Target, a nuclear transport factor 2 family protein from Sphingomonadaceae: MSDQGAVARRVAEKCRQFENRFRAGQLAVMVQEFYLPDAIMEGRELPAQIGHEAITRLFIEVREVCRSIEIEIDPITVIGPVAFGNITNRNTLMTGDVEIHRVLMIWQEKDGDWFVSRDFFFAEQGLLLSELDLVPLVERRPARNRKPRGQVASKAQAR
Starting antibody Fv, HC then LC: VH: QVQLQQSGAELVKPGASVKLSCTPSGFSLKSQEIQWVKQRPEQGLEWIGRILAPAGKTKYDPKFQGKATITADTSSNTAYLQLSSLTSEDTAVYYCASVKVRILSLTRREYWGQGTTVTVSS VL: DIEMTQSPSSLGVSVGEKVTMSCKSSQNIWNAIYQKYALAWYQQKPGQSPKLLIYWASSRESGVPDRFTGTGSGTDFTLTISSVKAEDLAVYYCQQQYSDPYTFGAGTKLELK

Modelled complex:
Amino acid sequence: MSDQGAVARRVAEKCRQFENRFRAGQLAVMVQEFYLPDAIMEGRELPAQIGHEAITRLFIEVREVCRSIEIEIDPITVIGPVAFGNITNRNTLMTGDVEIHRVLMIWQEKDGDWFVSRDFFFAEQGLLLSELDLVPLVERRPARNRKPRGQVASKAQAR
Amino acid sequence: QVQLQQSGAELVKPGASVKLSCTPSGFSLKSQEIQWVKQRPEQGLEWIGRILAPAGKTKYDPKFQGKATITADTSSNTAYLQLSSLTSEDTAVYYCASVKVRILSLTRREYWGQGTTVTVSS
Amino acid sequence: DIEMTQSPSSLGVSVGEKVTMSCKSSQNIWNAIYQKYALAWYQQKPGQSPKLLIYWASSRESGVPDRFTGTGSGTDFTLTISSVKAEDLAVYYCQQQYSDPYTFGAGTKLELK
Repeated sequence: MSDQGAVARRVAEKCRQFENRFRAGQLAVMVQEFYLPDAIMEGRELPAQIGHEAITRLFIEVREVCRSIEIEIDPITVIGPVAFGNITNRNTLMTGDVEIHRVLMIWQEKDGDWFVSRDFFFAEQGLLLSELDLVPLVERRPARNRKPRGQVASKAQAR
Repeated sequence: QVQLQQSGAELVKPGASVKLSCTPSGFSLKSQEIQWVKQRPEQGLEWIGRILAPAGKTKYDPKFQGKATITADTSSNTAYLQLSSLTSEDTAVYYCASVKVRILSLTRREYWGQGTTVTVSS
Repeated sequence: DIEMTQSPSSLGVSVGEKVTMSCKSSQNIWNAIYQKYALAWYQQKPGQSPKLLIYWASSRESGVPDRFTGTGSGTDFTLTISSVKAEDLAVYYCQQQYSDPYTFGAGTKLELK
């Protein structure tokens, strides 16, 4: 198995674990399994969230409005103990809407496993299914077996 | 353009109940949190509670527990405020407001209804 | 509950004047995720619904003139109107949006001298 192939497979396994943990509400263990202890999450409108405690607090807020997260993984580039690539998060809200997030992820090898060290939201304006209801069009709502992530509609009130 | 339409004025007797409606125009309440606000004559604003419409999840100010019931019916695209055991203290204008539900967004999109006057006459 | 205390209860002003009004929360309303205070200001003209002016203590809602400025930190917040116009005569309410119930202040009425 090539170094690229083995890392890509492990990253995919970690993303499937993340999806299952999020759906199950096991957020503290989800963050511990996925992120380095000093990982940084940030985004265009999101100040830096540093470390497991801050990132877990964020996902607690996300889960108040988001039922599930489905992760699609772009090809990754592996350079020694570092890997990076984009993902697409399909976030299924409690409303039934799906928010699409594009994220850059930087992975690091630690103790024989791979963890996210940087998680950066760079596009948050995916198509929401509910916005299609505002236009008198024939609506096709695909059956989704994949689900997504990020809060704070009730706290953010900034939409 | 995008608005919330509230039901018409109510004149009711003490002890009765009333059910007020709030219907989005031009958008679906499926994507919204609906909040209710009370304003007595010549008085300030009082937050009553909110509902995350499709999930049916509600929160209330403790002062309105047992007085107010907030519901939503996504099939009719309408949110409701029911007020029970009416007294003169319930004479007020009642507003609904919608807030778009999004993940991790600082941008706020908020709309208000025109208000429904409820008069409880002795 | 978080209490919101506004002062003064009313202000007499002339067109063109700079005015400030105060809102105090009974506890810190800092949102650690967004690193902002969860404080909104509303304008209500006679016979009308409330209108959102400011959210996150200092973010101006779309379409709100730049003469309206929100500031503050900790528990102390201020709404400033740099040059009052006749159309600004209204009652102004602050609201904390940090935790349920989302309480309002009692309001500051802005009226002509």

Residues are numbered sequentially along each chain, not by an antibody scheme. The binding site on the target mixed greasy and acidic surface: helix residues R57, L58, E61, V62, E64 and V65, strand residues N91, L93, E99, H101 and F121, and loops around E45–Q49, C66 and M94–T95. In the starting design, HC I103 and L104 of CDR-H3 lay against the hydrophobic centre, HC K57 paired with target E64, and LC I33 and Q35 of CDR-L1 covered the R57–E61 helix and P47. All structures and binding effects described here were computed, not measured, so experiments might disagree.

The first mutant carried two CDR-H3 replacements, HC I103L and HC L104I. I103 had touched target V62, C66, N91, L93, E99 and H101, with a backbone hydrogen bond to E99; L104 had touched L58, V62 and F121. The pair was predicted to strengthen binding, and both replacements were carried into the new parent. L103 kept the E99 bond and most of its neighbours, while I104 moved to L46 and F121. HC S105 gained a hydrogen bond to E45, and the LC Q35 side chain gained one to the backbone of A48. The swap kept both side chains greasy, so the benefit probably came from a better fit of the shifted pose.

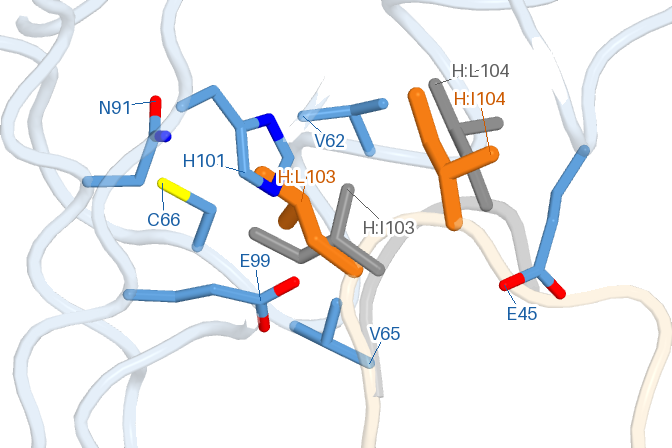
Close-up of HC I103L and HC L104I, with the old side chains in gray, the new ones in orange and target residues including V62, C66, N91, E99 and H101 in blue. Dashes in these pictures mark polar contacts in a single prediction; only those that persist from model to model count as bonds in the text.

The next mutant combined HC L103F with LC Y34P. In the parent, L103 sat against V62, C66, N91 and H101, and Y34 in CDR-L1 made only light contact with E45, L46 and P47. The model computed this pair to be strongly unfavorable, and the parent stayed. No reliable placement was found for the mutant, so its contacts cannot be read. Phenylalanine may have been too bulky for the leucine's place, but proline could equally have disturbed the LC loop.

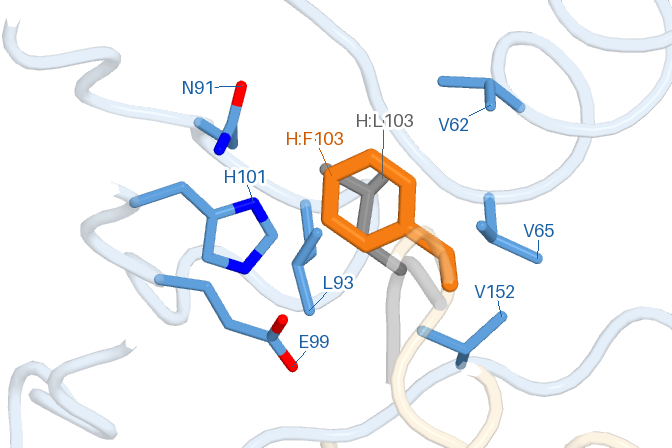
Close-up of HC L103F near target V62, V65, N91, L93, E99 and H101.

HC G26M and LC I33F came next. G26, in CDR-H1, had no lasting contact with the target. I33 rested on target R57, L58 and E61, and its backbone bonded to Q49. This mutant was much less likely to bind, by the model, and was dropped. Again no trustworthy pose emerged. The larger aromatic ring at LC 33 may have been hard to fit beside the helix, though the pairing leaves the blame open.

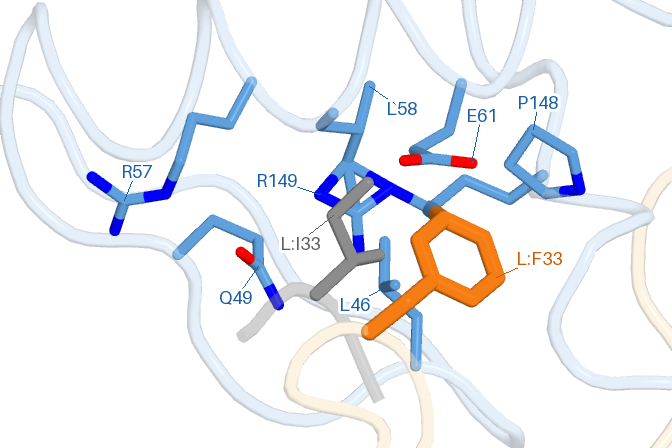
Close-up of LC I33F near target L46, Q49, R57, L58 and E61.

HC L103Q was then tried with LC Y34I, replacing the central leucine with a polar side chain and the lightly placed tyrosine with a greasy one. Predicted binding was essentially unchanged, so the parent was kept. The binder settled in a different pose, where Q103 had no lasting target contact and I34 only brushed P47. The result therefore says little about glutamine in leucine's original surroundings.

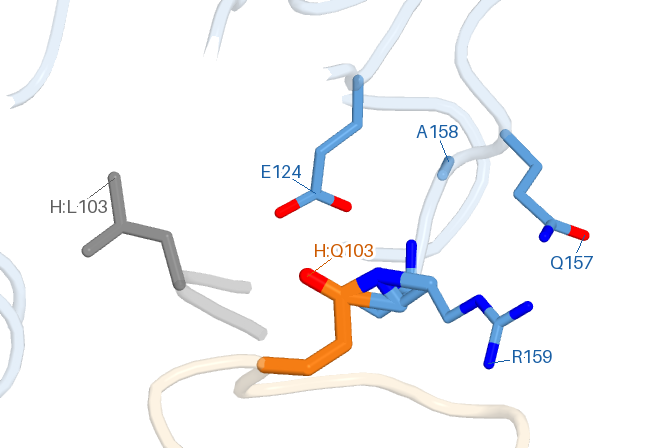
Close-up of HC L103Q, with the old binder laid onto the new pose, near target E124, Q157, A158 and R159.

Another mutant held HC P54R and HC R102D. P54, in CDR-H2, had touched T95, and R102, in CDR-H3, had formed a salt bridge with E99. The combination was predicted to bind far more weakly, and the parent stood. There was no dependable pose to inspect. Aspartate at 102 reversed the charge facing an acidic residue, a likely source of repulsion, but the share due to P54R is unknown.

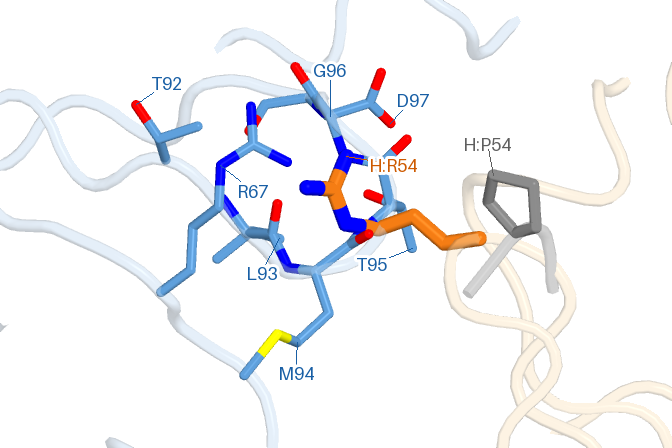
Close-up of HC P54R, with the mutant laid onto the earlier design's pose, near target L93, M94, T95 and D97.

HC L52I and HC T107R were tested together. L52 had lightly touched E64 and T95; T107, near the end of CDR-H3, had lightly touched E45. The model saw no meaningful change in binding, and neither replacement was kept. I52 now grazed V65, and R107 stayed loosely near E45. As the pose shifted, HC A55 reached V65 and L103 reached E99, while P54 lost T95 and L103 lost V62. These gains and losses may have offset each other.

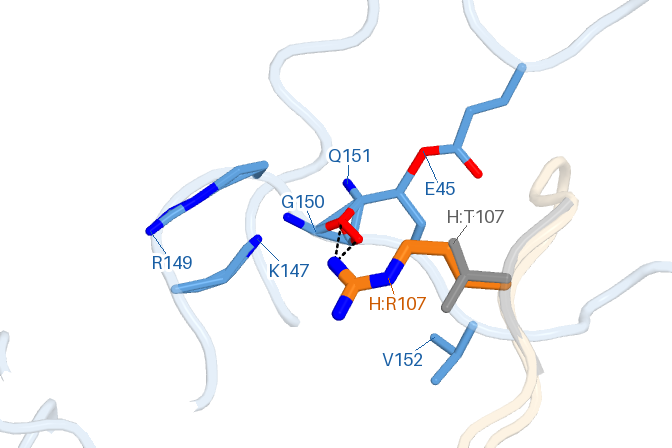
Close-up of HC T107R, with the old binder laid onto the new pose, near target E45, K147, R149 and Q151.

Two neighbours in CDR-L1 changed in the following mutant: LC A32F and LC Y34H. A32 had rested on R57, and Y34 had its light contacts with E45, L46 and P47. The pair was predicted to weaken binding, leaving the parent in place. F32 still lay on R57, and H34 now skimmed P47 and E61. The contacts offer no clear explanation for the loss.

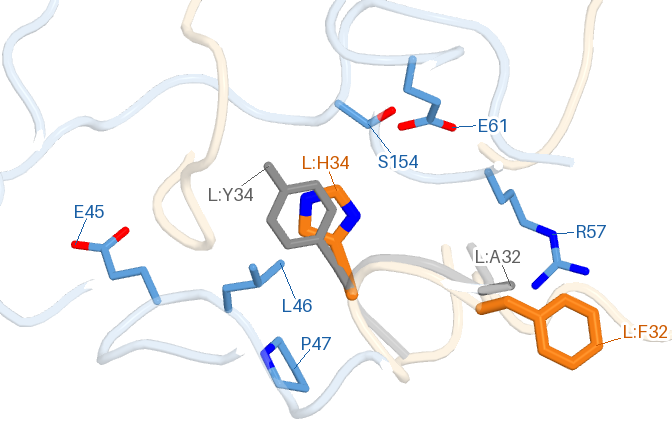
Close-up of LC A32F and LC Y34H near target E45, L46, P47, R57 and E61.

HC A53P and HC I104V followed. A53 had grazed T95 from CDR-H2, and I104 had covered L46 and F121. The computed effect was unfavorable, and both were discarded. V104 held the same two neighbours, P53 lost its slight contact, and LC A32 came away from R57, even though HC P54 gained M94 and V101 gained T95. Valine is smaller than isoleucine and may have filled the greasy spot less well; A53P could also have contributed.

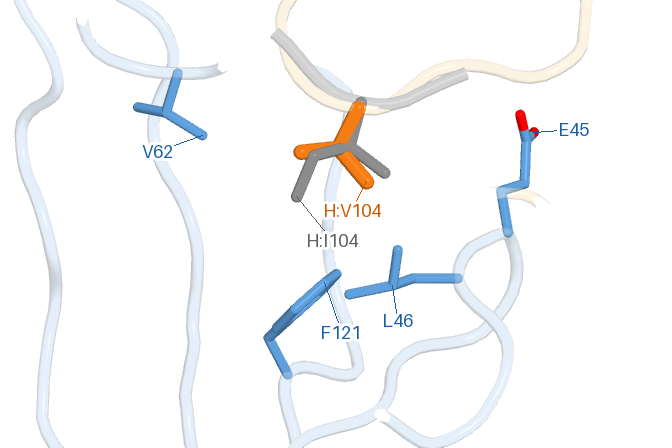
Close-up of HC I104V near target E45, L46, V62 and F121.

In the next mutant, HC R109G removed a CDR-H3 arginine with no lasting target contact, and LC I33L exchanged the isoleucine on R57, L58 and E61 for its isomer. It was predicted to bind much more weakly, so the parent carried on. L33 retained L58, E61 and the backbone bond to Q49, and exchanged R57 for L46. Those contacts look too similar to account for so large a drop, and R109G remains a possible contributor.

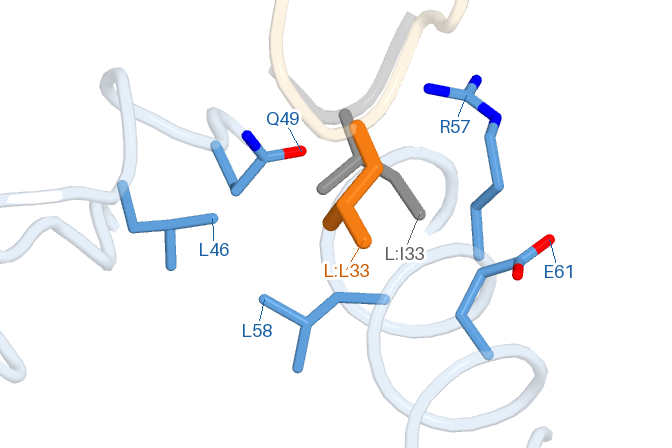
Close-up of LC I33L near target L46, Q49, R57, L58 and E61.

HC Q32V and LC I33E were paired next. Q32, in CDR-H1, made no steady contact, while I33 had the same role on the helix as before. The mutant was far less likely to bind, by the model, and the parent was retained. No pose could be trusted. Glutamate put a negative charge where a greasy side chain had sat close to target E61, so repulsion is a plausible cause, with Q32V not ruled out.

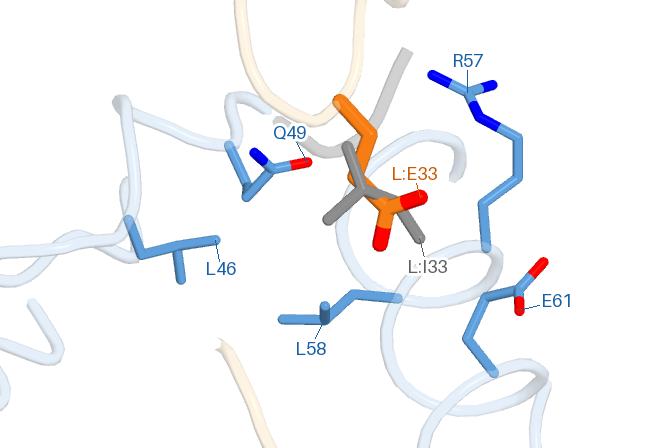
Close-up of LC I33E near target L46, Q49, R57, L58 and E61.

HC L103F returned, this time with HC K100H. K100 had formed a salt bridge with target E131, and L103 still occupied the centre of the site. Binding was predicted to fall sharply, and neither replacement was adopted. H100 lost the salt bridge, which may account for part of the drop. F103 kept L103's neighbours and the backbone bond to E99, so its contacts alone do not show what went wrong.

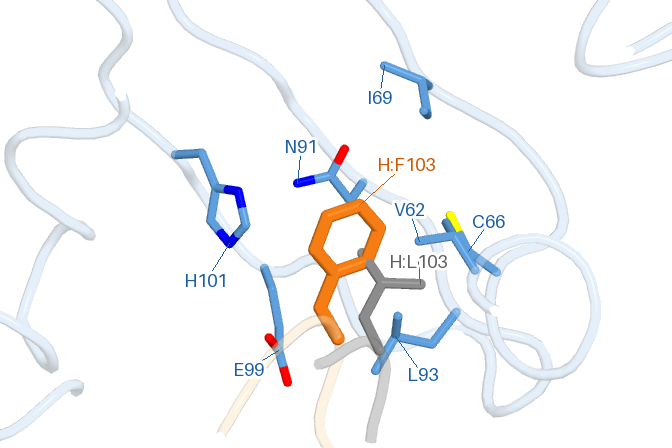
Close-up of HC L103F near target V62, C66, N91, L93, E99 and H101.

HC E33W and HC P54A were made together. E33, in CDR-H1, had no steady target contact, and P54 touched T95. This mutant was predicted to bind more tightly than the parent, and both replacements were carried forward. W33 now lay against V65, A54 kept T95, and HC V101 also reached T95. A broad aromatic ring on a greasy valine is a likely gain over an unpartnered acid, although the contribution of P54A was not separated.

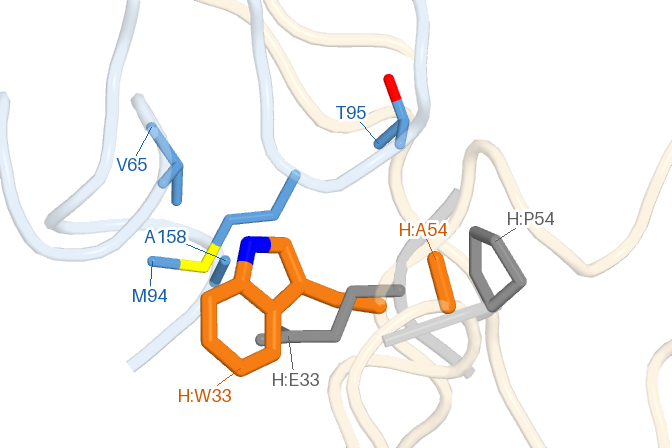
Close-up of HC E33W and HC P54A near target V65, M94, T95 and A158.

On this new parent, HC T107R was combined with HC R109K. T107 had lightly touched E45 and Q157, and R109 had no steady contact. The computed effect was neutral, and the parent did not change. R107 formed a salt bridge with E45, while K109 stayed free of the target. The new charge pair brought no visible net benefit, perhaps because it lay at the edge of the contact area.

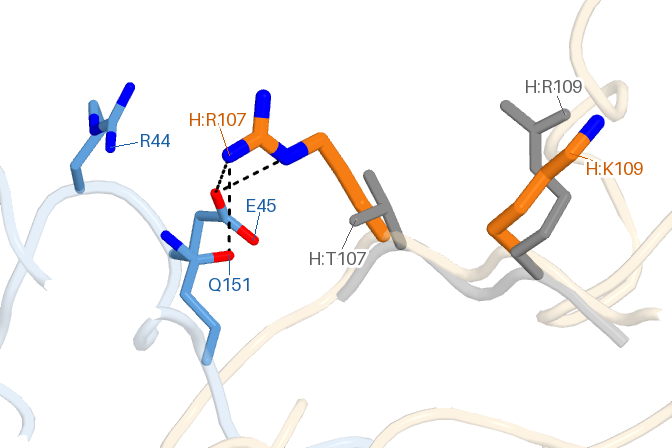
Close-up of HC T107R and HC R109K near target R44, E45 and Q151.

HC S105G joined HC T107R in another mutant. Both original side chains made slight contact with E45, T107 also with Q157. Predicted binding stayed level, and the parent was kept. G105 and R107 each remained only loosely near E45. Elsewhere, HC R102 gained a salt bridge with E124 while I104 lost F121, changes that may have cancelled out.

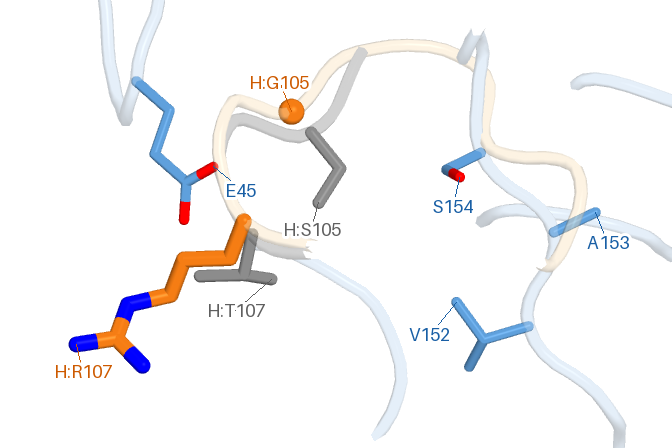
Close-up of HC S105G and HC T107R near target E45, V152, A153 and S154.

HC T107R was also paired with HC R108D, R108 having had no steady target contact. By the model, this mutant was neither more nor less likely to bind, and its replacements were not carried forward. R107 now lay against R159, an unfavorable meeting of like charges, and HC L106 lost its backbone bond to E45. D108 remained out of contact. Why these changes cost nothing overall is not clear from the contacts.

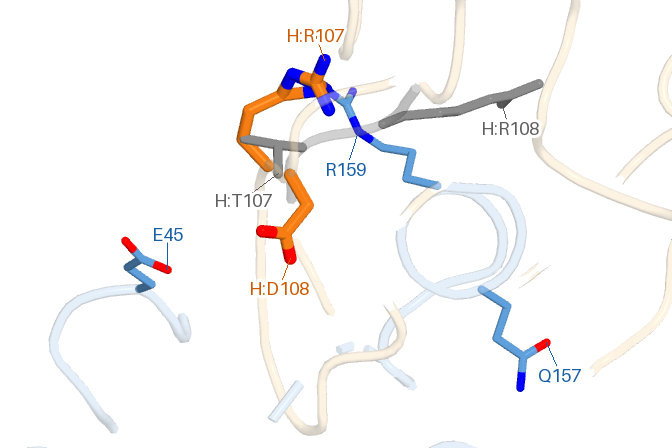
Close-up of HC T107R and HC R108D near target E45, Q157 and R159.

The best design overall was the parent carrying HC E33W, P54A, I103L and L104I, predicted to bind more tightly than the starting antibody.

Final antibody Fv, HC then LC: VH: QVQLQQSGAELVKPGASVKLSCTPSGFSLKSQWIQWVKQRPEQGLEWIGRILAAAGKTKYDPKFQGKATITADTSSNTAYLQLSSLTSEDTAVYYCASVKVRLISLTRREYWGQGTTVTVSS VL: DIEMTQSPSSLGVSVGEKVTMSCKSSQNIWNAIYQKYALAWYQQKPGQSPKLLIYWASSRESGVPDRFTGTGSGTDFTLTISSVKAEDLAVYYCQQQYSDPYTFGAGTKLELK

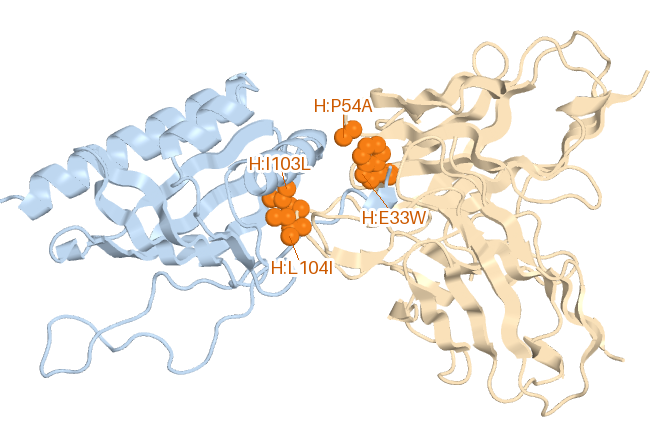
The whole final complex, with the target in pale blue, the binder in pale orange and the side chains that differ from the start as orange spheres.

For this target, the predictions favored a greasy CDR-H3 core: leucine at HC 103, against V62, C66, N91 and L93 with its backbone bonded to E99, and isoleucine at HC 104, against L46, H101 and F121. Phenylalanine at 103 is best avoided, since both mutants containing it did much worse; valine at 104 fared worse in its single, paired test. At HC 33, tryptophan on V65 looked useful, together with a small alanine at 54 by T95.

On the light chain, isoleucine at LC 33 deserves to be kept: phenylalanine, leucine and glutamate all accompanied large predicted losses, though always beside a second replacement. LC Q35 complemented it by touching P47 and bonding through its side chain to the backbone of A48. Basic side chains suited the acidic patches, as with HC K57 on E64, and placing an acid opposite E61 or E99 looked risky. HC 107 tolerated arginine in every pairing without predicted gain, so effort is better spent on the central contacts than on that edge.